# Fitting a helical minibinder to poplar peroxiredoxin-2

A phenylalanine in a surface loop is the landmark of this site on peroxiredoxin-2, a peroxide-reducing enzyme from Populus trichocarpa. Near its ring lie two helical stretches, one offering a proline and a leucine, the other a second phenylalanine and a pair of lysines.

Target sequence: MAPIAVGDVLPDGKLAYFDEQDQLQEVSVHSLVAGKKVILFGVPGAFTPTCSLKHVPGFIEKAGELKSKGVTEILCISVNDPFVMKAWAKSYPENKHVKFLADGSATYTHALGLELNLQEKGLGTRSRRFALLVDDLKVKAANIEGGGEFTVSSADDILKDL

Starting minibinder: NPLIRRMRRLLRQMERVLRELRRAGAPEEEIEEHAAMIEVFRRIVRILEEEQDDSLDAYFEKMAAIVQMEEHLRMMRRALRRR

Backbone model:
């Protein structure tokens, strides 16, 4: 798959999460984002250092500023099962705005063209690091790393496009 | 809870490897990063222990956390071997 690019329509797909009643839910990406200005960002793995210590905290810290500029959803995806994502989210007790969604079979990451092969490290298929700004399903910014680097995909980088 | 005990054992192993990395001369930035991740895991273990949730979903959540802790420990050990 070619990587998602500015001007593309965001593909639909299913992501999983545990709701406030601890029930496993599946949700359509289009149902989350249609008609809205959203950030969809992806990480190579829950509980990994850069993801946990820099990427997610940056979006949590900047969430108020992003929302003041019209962003209504900030979505974090990772190729991890929903139990991993649930546990990981607990490391951010001050978080009110970032939603953690599981792409456990990597099917949505594949549809984005952002798969990262980490078989050699024993991690299987994961995601390249990225941040997308999406307005009513159209990709307005696509800040995609070559792999797990953290050079272009921060919340501050997305703010430059708002 | 035996899964909580396993997680605490993993935390102790991570702390031991961190001390070995310090002794092997790993850069301070690397040491600080590993220490920060250990604290992420310690917080998760504390929260899961305090919840005292014996449901099937809580069991799987603890197992998921254990797998992630084990993967992180393996990464730390690889870093030590490269020293």
């Amino acid at each position: 798959m070619a990587p998602i690019a500015v001007g593309d329509v965001l593909p639909d797909g299913k992501l999983a999460y545990f709701d406030e009643q601890d029930q496993l839910q599946e949700v359509s990406v289009h149902s989350l984002v249609a008609g809205k200005k959203v950030i969809l960002f992806g990480v190579p793995g829950a509980f990994t250092p850069t993801c946990s210590l820099k990427h997610v905290p940056g979006f949590i810290e900047k969430a108020g500023e992003l929302k003041s500029k019209g962003v209504t959803e900030i979505l974090c995806i990772s190729v991890n099962d929903p139990f991993v994502m649930k546990a990981w989210a607990k490391s951010y007790p001050e978080n009110k705005h970032v939603k953690f969604l599981a792409d456990g079979s990597a099917t949505y990451t594949h549809a984005l063209g952002l798969e990262l092969n980490l078989q050699e490290k024993g991690l299987g298929t994961r995601s390249r690091r990225f941040a997308l700004l999406v307005d009513d399903l159209k990709v307005k910014a696509a800040n995609i790393e070559g792999g797990g680097e953290f050079t272009v995909s921060s919340a501050d980088d997305i703010l430059k496009d708002l | 809870n035996p899964l909580i005990r396993r997680m605490r054992r993993l935390l102790r192993q991570m702390e031991r490897v961190l001390r070995e990395l310090r002794r092997a001369g790993a850069p301070e930035e690397e040491i600080e990063e590993h220490a920060a991740m250990i604290e992420v895991f310690r917080r998760i273990v504390r929260i899961l222990e305090e919840e005292q949730d014996d449901s099937l979903d809580a069991y799987f959540e603890k197992m998921a956390a254990i797998v992630q802790m084990e993967e992180h420990l393996r990464m730390m050990r690889r870093a030590l071997r490269r020293r």

All structures and binding effects described here were predicted by computation, and none was measured in an experiment.

The 83-residue binder met the target with its second and third helices. Its Met37, Phe41, Ile44 and Gln68 surrounded the loop phenylalanine, target Phe47, while its Glu51 and Glu61 faced the target's Lys86 and Lys90 patch. Each candidate was made from the best design so far, called the parent, and compared with it.

## Around target Phe47 and out to the rim

The first candidate, Ile44Leu/Glu71Trp, left predicted binding about the same. On binder helix 2, Ile44 had touched target Phe47, Lys90 and Ser91, whereas leucine, which branches farther from the backbone, touched Phe47 and Ala87. On helix 3, Glu71 had only grazed target Leu123 and Arg126, and the larger tryptophan lay against Lys121, Gly122 and Leu123. Neither change was kept.

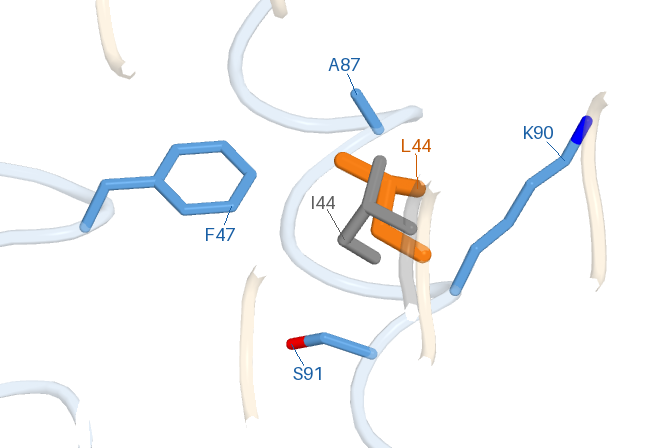
Ile44Leu beside target Phe47, Ala87, Lys90 and Ser91, with the old side chain in gray, the new one in orange and target residues in blue. Each close-up shows one of several predicted models, with close polar atoms joined by dashes; the text goes by what most predictions agree on, which may be fewer bonds.

Ile44Leu alone was predicted to be tolerated, with no real gain, so the parent stayed. Leucine again exchanged target Lys90 and Ser91 for Ala87 while holding Phe47. As in the previous candidate, binder Arg43 lost its hydrogen bond to the backbone of target Ser91 and formed a salt bridge with target Glu94. These exchanges may have roughly cancelled.

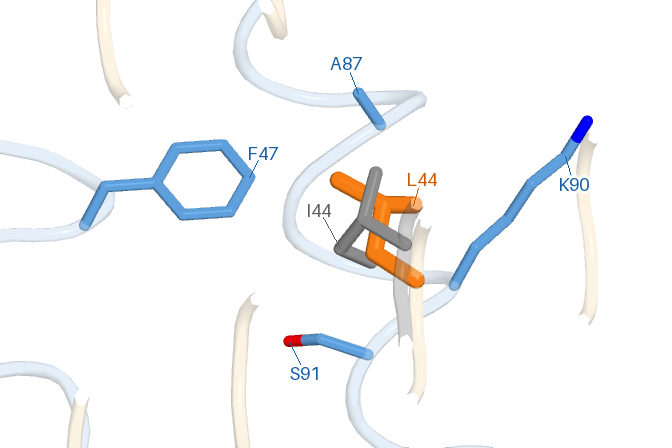
Ile44Leu with target Phe47, Ala87, Lys90 and Ser91.

With Arg74Ile, on helix 3, the modelled interaction got weaker, and the change was dropped. Neither side chain made a lasting contact with the target. Elsewhere, target Lys90 lost touch with binder Ile44 and settled against binder Glu61, but these contacts do not readily explain the decline.

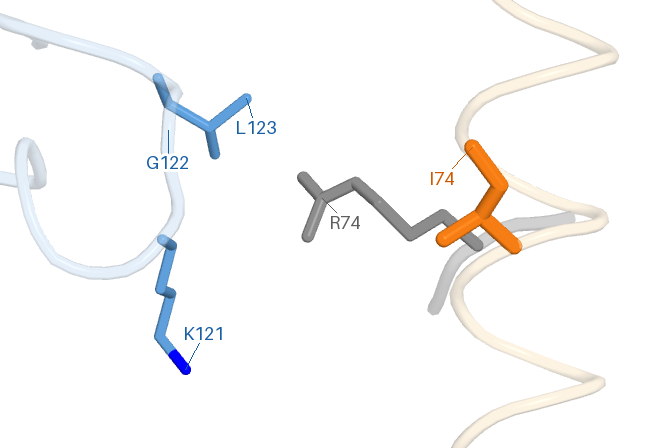
Arg74Ile shown with target Lys121, Gly122 and Leu123.

Phe41Tyr/Ile44Gln was predicted to be severely damaging and was discarded. Both original helix 2 residues had rested against target Phe47, and the candidate could not be placed reliably on the target. Adding a hydroxyl and an amide beside that nonpolar ring may have been costly, since buried polar groups need hydrogen-bond partners. The effects of the two changes could not be separated.

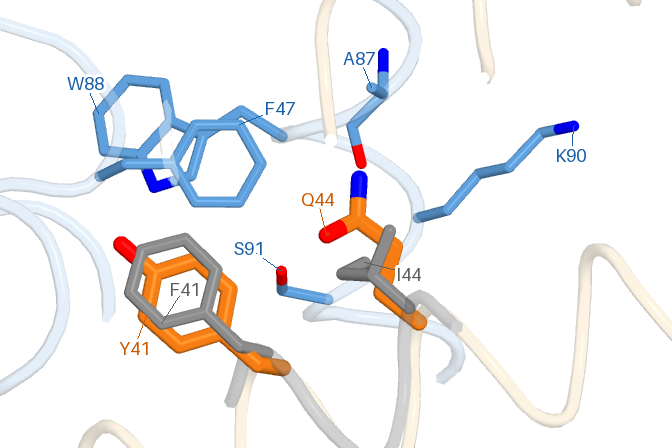
Phe41Tyr/Ile44Gln among target Phe47, Ala87, Trp88, Lys90 and Ser91.

## Along helix 3, from target Phe83 to Leu123

Predicted binding was stronger with Phe60Arg/Glu71Trp, which became the parent. Arg60 kept the contact that Phe60 had made with target Phe83, plausibly because arginine's flat, positive tip suits an aromatic ring. Where Glu71 had hardly reached the target, Trp71 touched Thr48 and Leu123 and hydrogen-bonded to the backbone of Lys121. Those new contacts need not explain the gain, since the same tryptophan had brought no evident benefit alongside Leu44.

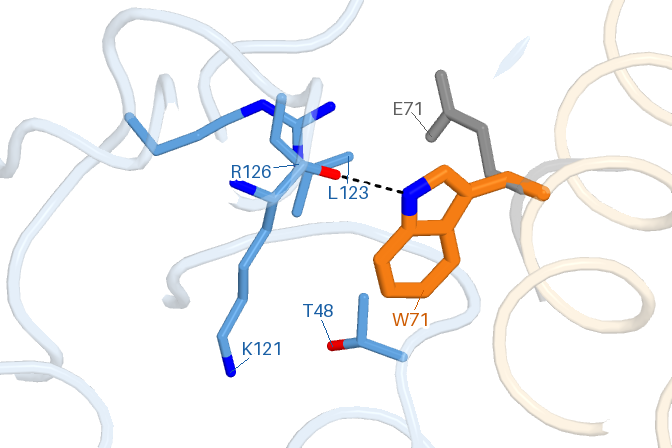
Glu71Trp with target Thr48, Lys121, Leu123 and Arg126.

Glu33Trp/Gln68Trp was expected to reduce affinity sharply and was not retained. In the parent, Glu33 on helix 2 lay against target Pro49, and Gln68 on helix 3 met target Phe47 and Val84. No trustworthy binding arrangement emerged for the candidate. One or both bulky rings may have been too large for these places.

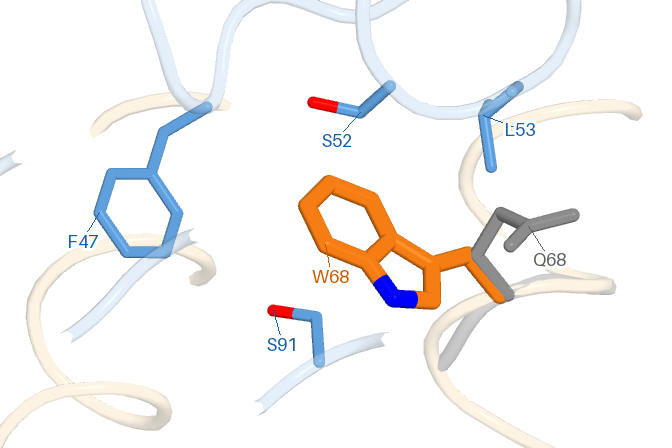
Gln68Trp with target Phe47, Ser52, Leu53 and Ser91, the old binder overlaid on the new pose.

Glu61Lys made the modelled interaction far weaker, leaving the parent in place. Binder Glu61 had leaned on target Lys86 and Ala87 and formed salt bridges with Lys86 and Lys90. With lysine there, the binder's placement became uncertain. The likely cause was charge reversal, which would turn attraction to the target's lysines into repulsion.

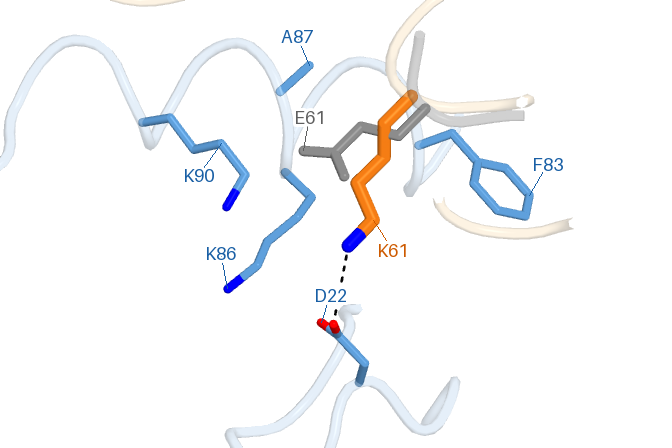
Glu61Lys with target Asp22, Phe83, Lys86, Ala87 and Lys90.

For Ala65Tyr/His72Trp, predicted binding was much weaker, and the pair was set aside. These helix 3 positions had only brushed the target, Ala65 at Ala87 and His72 at Pro49. The candidate gave no dependable model of the complex, so crowding is only a possible explanation. A light contact does not always mean there is room for a larger side chain.

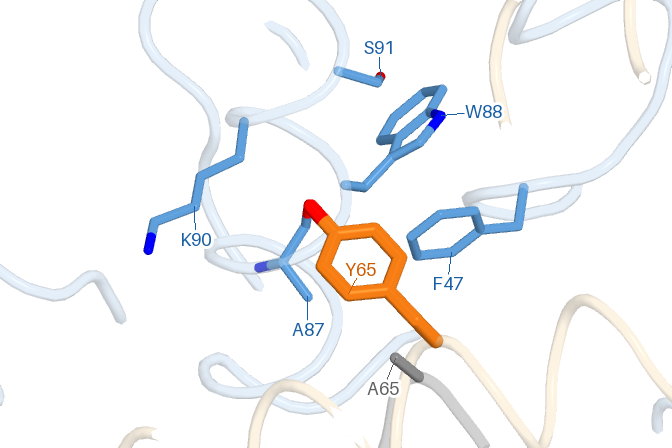
Ala65Tyr near target Phe47, Ala87, Trp88, Lys90 and Ser91.

Trp71Arg was predicted to be slightly advantageous and was carried forward. Arginine kept the contact with target Leu123 but gave up tryptophan's contact with Thr48 and its hydrogen bond to the Lys121 backbone. It also brought a positive charge close to target Arg126. The contacts do not account for the small gain, though they suggest that the tryptophan's extra interactions were dispensable.

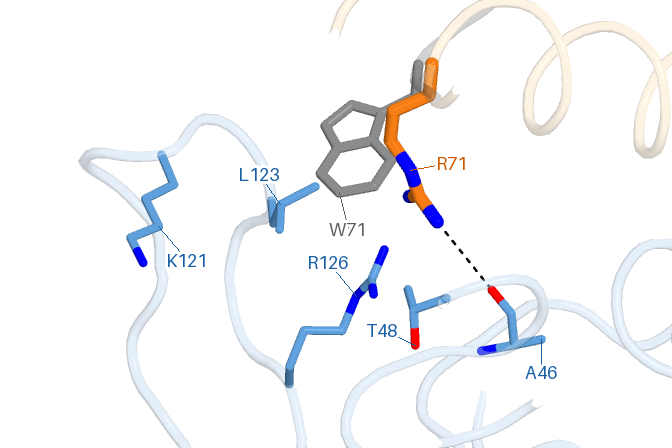
Trp71Arg with target Ala46, Thr48, Lys121, Leu123 and Arg126.

## Along helix 2, from target Leu53 to Lys90

Val40Leu/Asp54Thr was expected to enhance affinity slightly and became the next parent. On helix 2, Val40 had only skimmed target Leu53 and Ser91, while the longer leucine settled against Phe47 and Ser91. In turn, binder Met37 lost contact with Phe47, and binder Arg43 stopped resting against Ser91 but kept its hydrogen bond. Position 54, in a binder loop, had no stable target contact before or after. Leucine's reach is a plausible explanation, but neither change was tried alone.

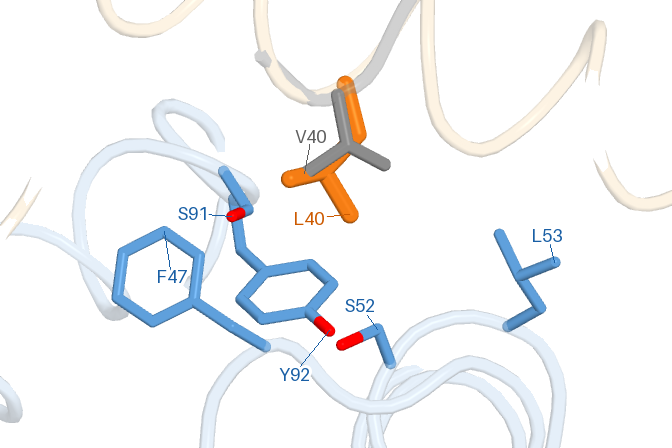
Val40Leu among target Phe47, Ser52, Leu53, Ser91 and Tyr92.

The modelled interaction got weaker with Met37Val/Arg60Ser, which was not kept. Met37 on helix 2 had spanned target Pro49, Ser52 and Leu53, and the shorter valine missed Ser52. Ser60 still touched target Phe83, though serine has far less surface to offer than arginine. Binder Leu40 also shifted from target Ser91 to Ser52 and Leu53, and binder Gln68 lost target Val84. Either shortening could have loosened the fit.

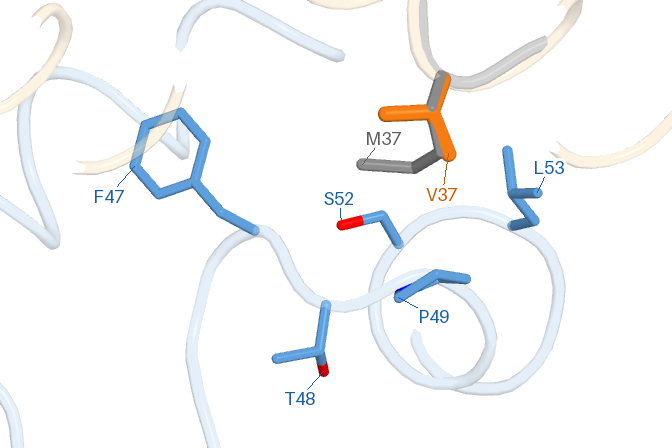
Met37Val with target Phe47, Thr48, Pro49, Ser52 and Leu53.

Ile47Trp/His72Thr was predicted to be highly damaging, so the parent stood. The binder's Ile47, on helix 2, had lain against target Lys90, while its His72 made only glancing contact with target Pro49. How the candidate would sit on the target was unresolved. Both candidates that replaced His72 fared badly, which might reflect a role for the histidine, but each also introduced a large aromatic residue elsewhere.

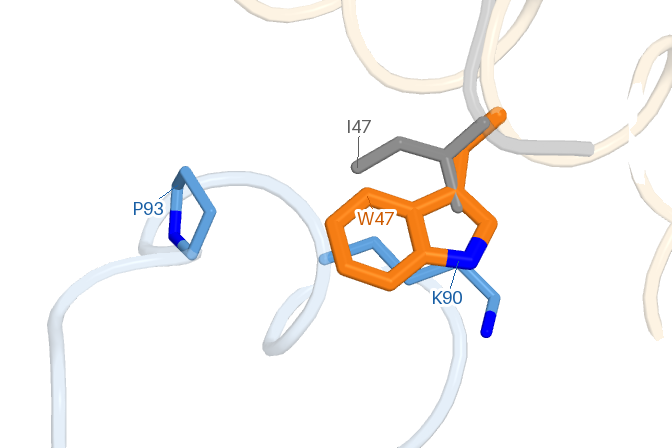
Binder Ile47Trp beside target Lys90 and Pro93.

Ala36Leu/Ile44Leu left the modelled interaction essentially unchanged and was not adopted. At position 36 on helix 2, leucine touched target Leu53 just as alanine had, finding no new partner. Leu44 once more held target Phe47 and exchanged Lys90 and Ser91 for Ala87. Nearby, binder Leu40 gained target Ser52 and Tyr92 while binder Leu48 lost target Lys90, suggesting a rearrangement with little net benefit.

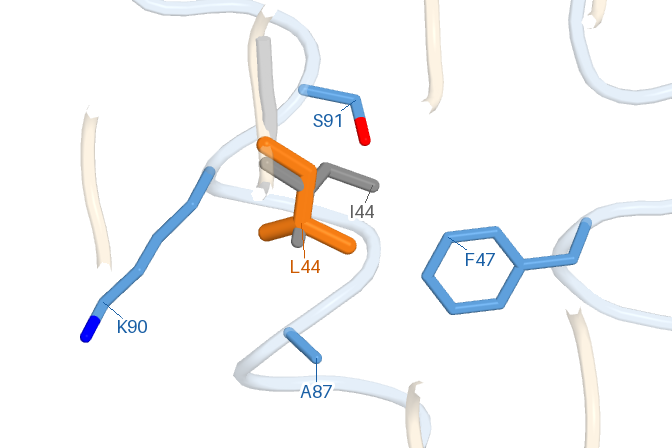
Ile44Leu near target Phe47, Ala87, Lys90 and Ser91.

## Behind the binding face

Met14Leu/Pro27Asp was predicted to be tolerated but offered no advantage, and the parent was retained. Position 14 in binder helix 1 and position 27 in a loop had no persistent target contact in either form. Binder Met37 regained target Phe47, and binder Leu40 picked up target Ser52 and Leu53, a reminder that added contacts in a model need not improve a design.

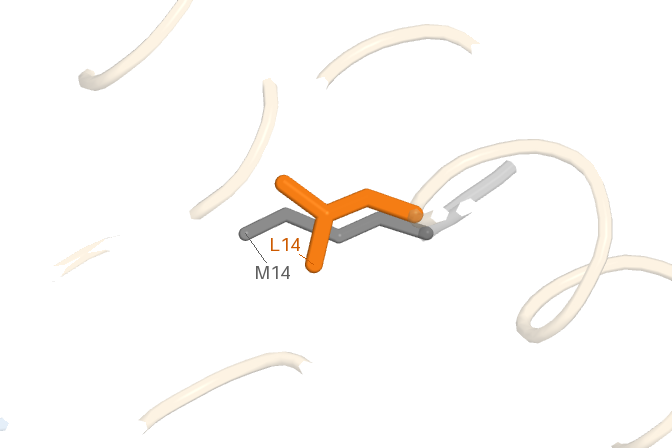
Met14Leu, with no target residue close enough to be drawn.

## The target helix bearing Phe83 and the lysines

Predicted binding was far weaker with Arg43His/Glu61Met, and the candidate was dropped. His43 on helix 2 touched target Ser91 and Pro93 but lacked arginine's hydrogen bond to the Ser91 backbone. Met61 lay against target Lys86, Ala87 and Lys90 but could not form glutamate's salt bridges, and binder Ile44 and Ile47 both lost Lys90. Losing the negative charge would fit the Glu61Lys result, although His43 may have contributed.

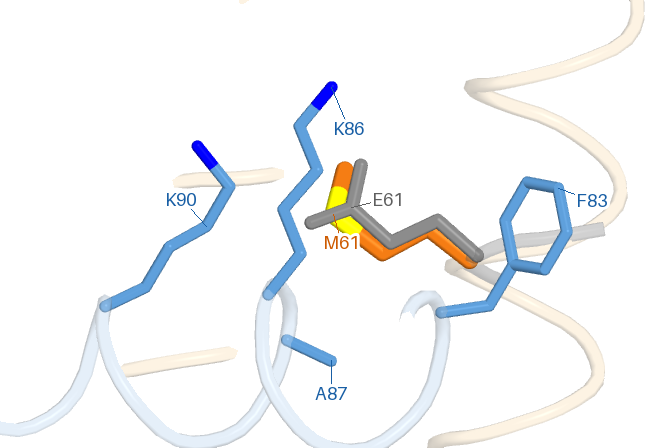
Glu61Met with target Phe83, Lys86, Ala87 and Lys90.

Arg60Phe, which restored the starting residue, was expected to reduce affinity, so arginine stayed. Both side chains touched target Phe83, but with phenylalanine, binder Gln68 lost target Val84 and binder Arg71 lost target Leu123, while binder Ile47 gained target Pro93. This single change isolated a predicted preference for arginine, perhaps because of a cation–π attraction to Phe83 or a better seating of helix 3.

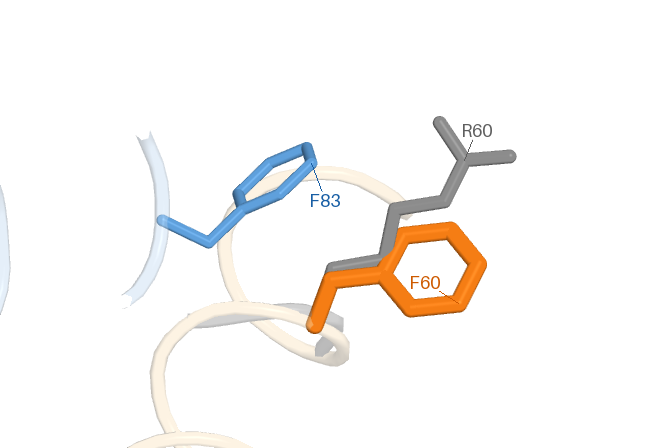
Arg60Phe beside target Phe83.

## The whole interface

The best design was the parent formed by Val40Leu/Asp54Thr, and it differed from the start by Val40Leu/Asp54Thr/Phe60Arg/Glu71Arg. Its predicted binding was far stronger than the starting design's, and its interface was modelled with confidence.

Its sequence: NPLIRRMRRLLRQMERVLRELRRAGAPEEEIEEHAAMIELFRRIVRILEEEQDTSLDAYREKMAAIVQMERHLRMMRRALRRR

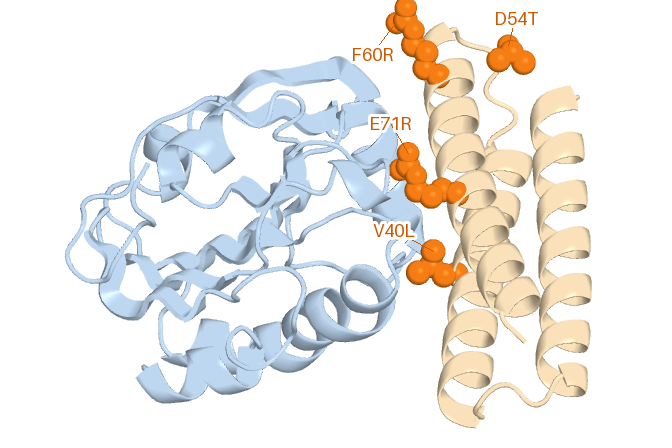
The whole final complex, with the target in pale blue, the binder in pale orange and side chains that differ from the start as orange spheres.

The predictions favored a largely nonpolar cradle for target Phe47, formed by binder Leu40, Phe41 and Ile44 with Gln68 alongside. Leucine served about as well at position 44. Binder Met37 covered the target's Pro49 to Leu53 stretch. On helix 3, arginine was preferred to phenylalanine at position 60, against target Phe83, and slightly preferred to tryptophan at position 71, against target Leu123.

At the target's lysines, the predictions favored negative charge, with binder Glu61 bridging Lys86 and Lys90. Binder Glu51 also paired with Lys90, though it was never varied. They argued against reversing the charge at position 61, and probably against removing it, as well as against isoleucine at 74. Judging from paired changes only, they also disfavored polar groups at 41 and 44, shorter side chains at 37 and 60, and bulky aromatics at binder positions 33, 47, 65, 68 and 72.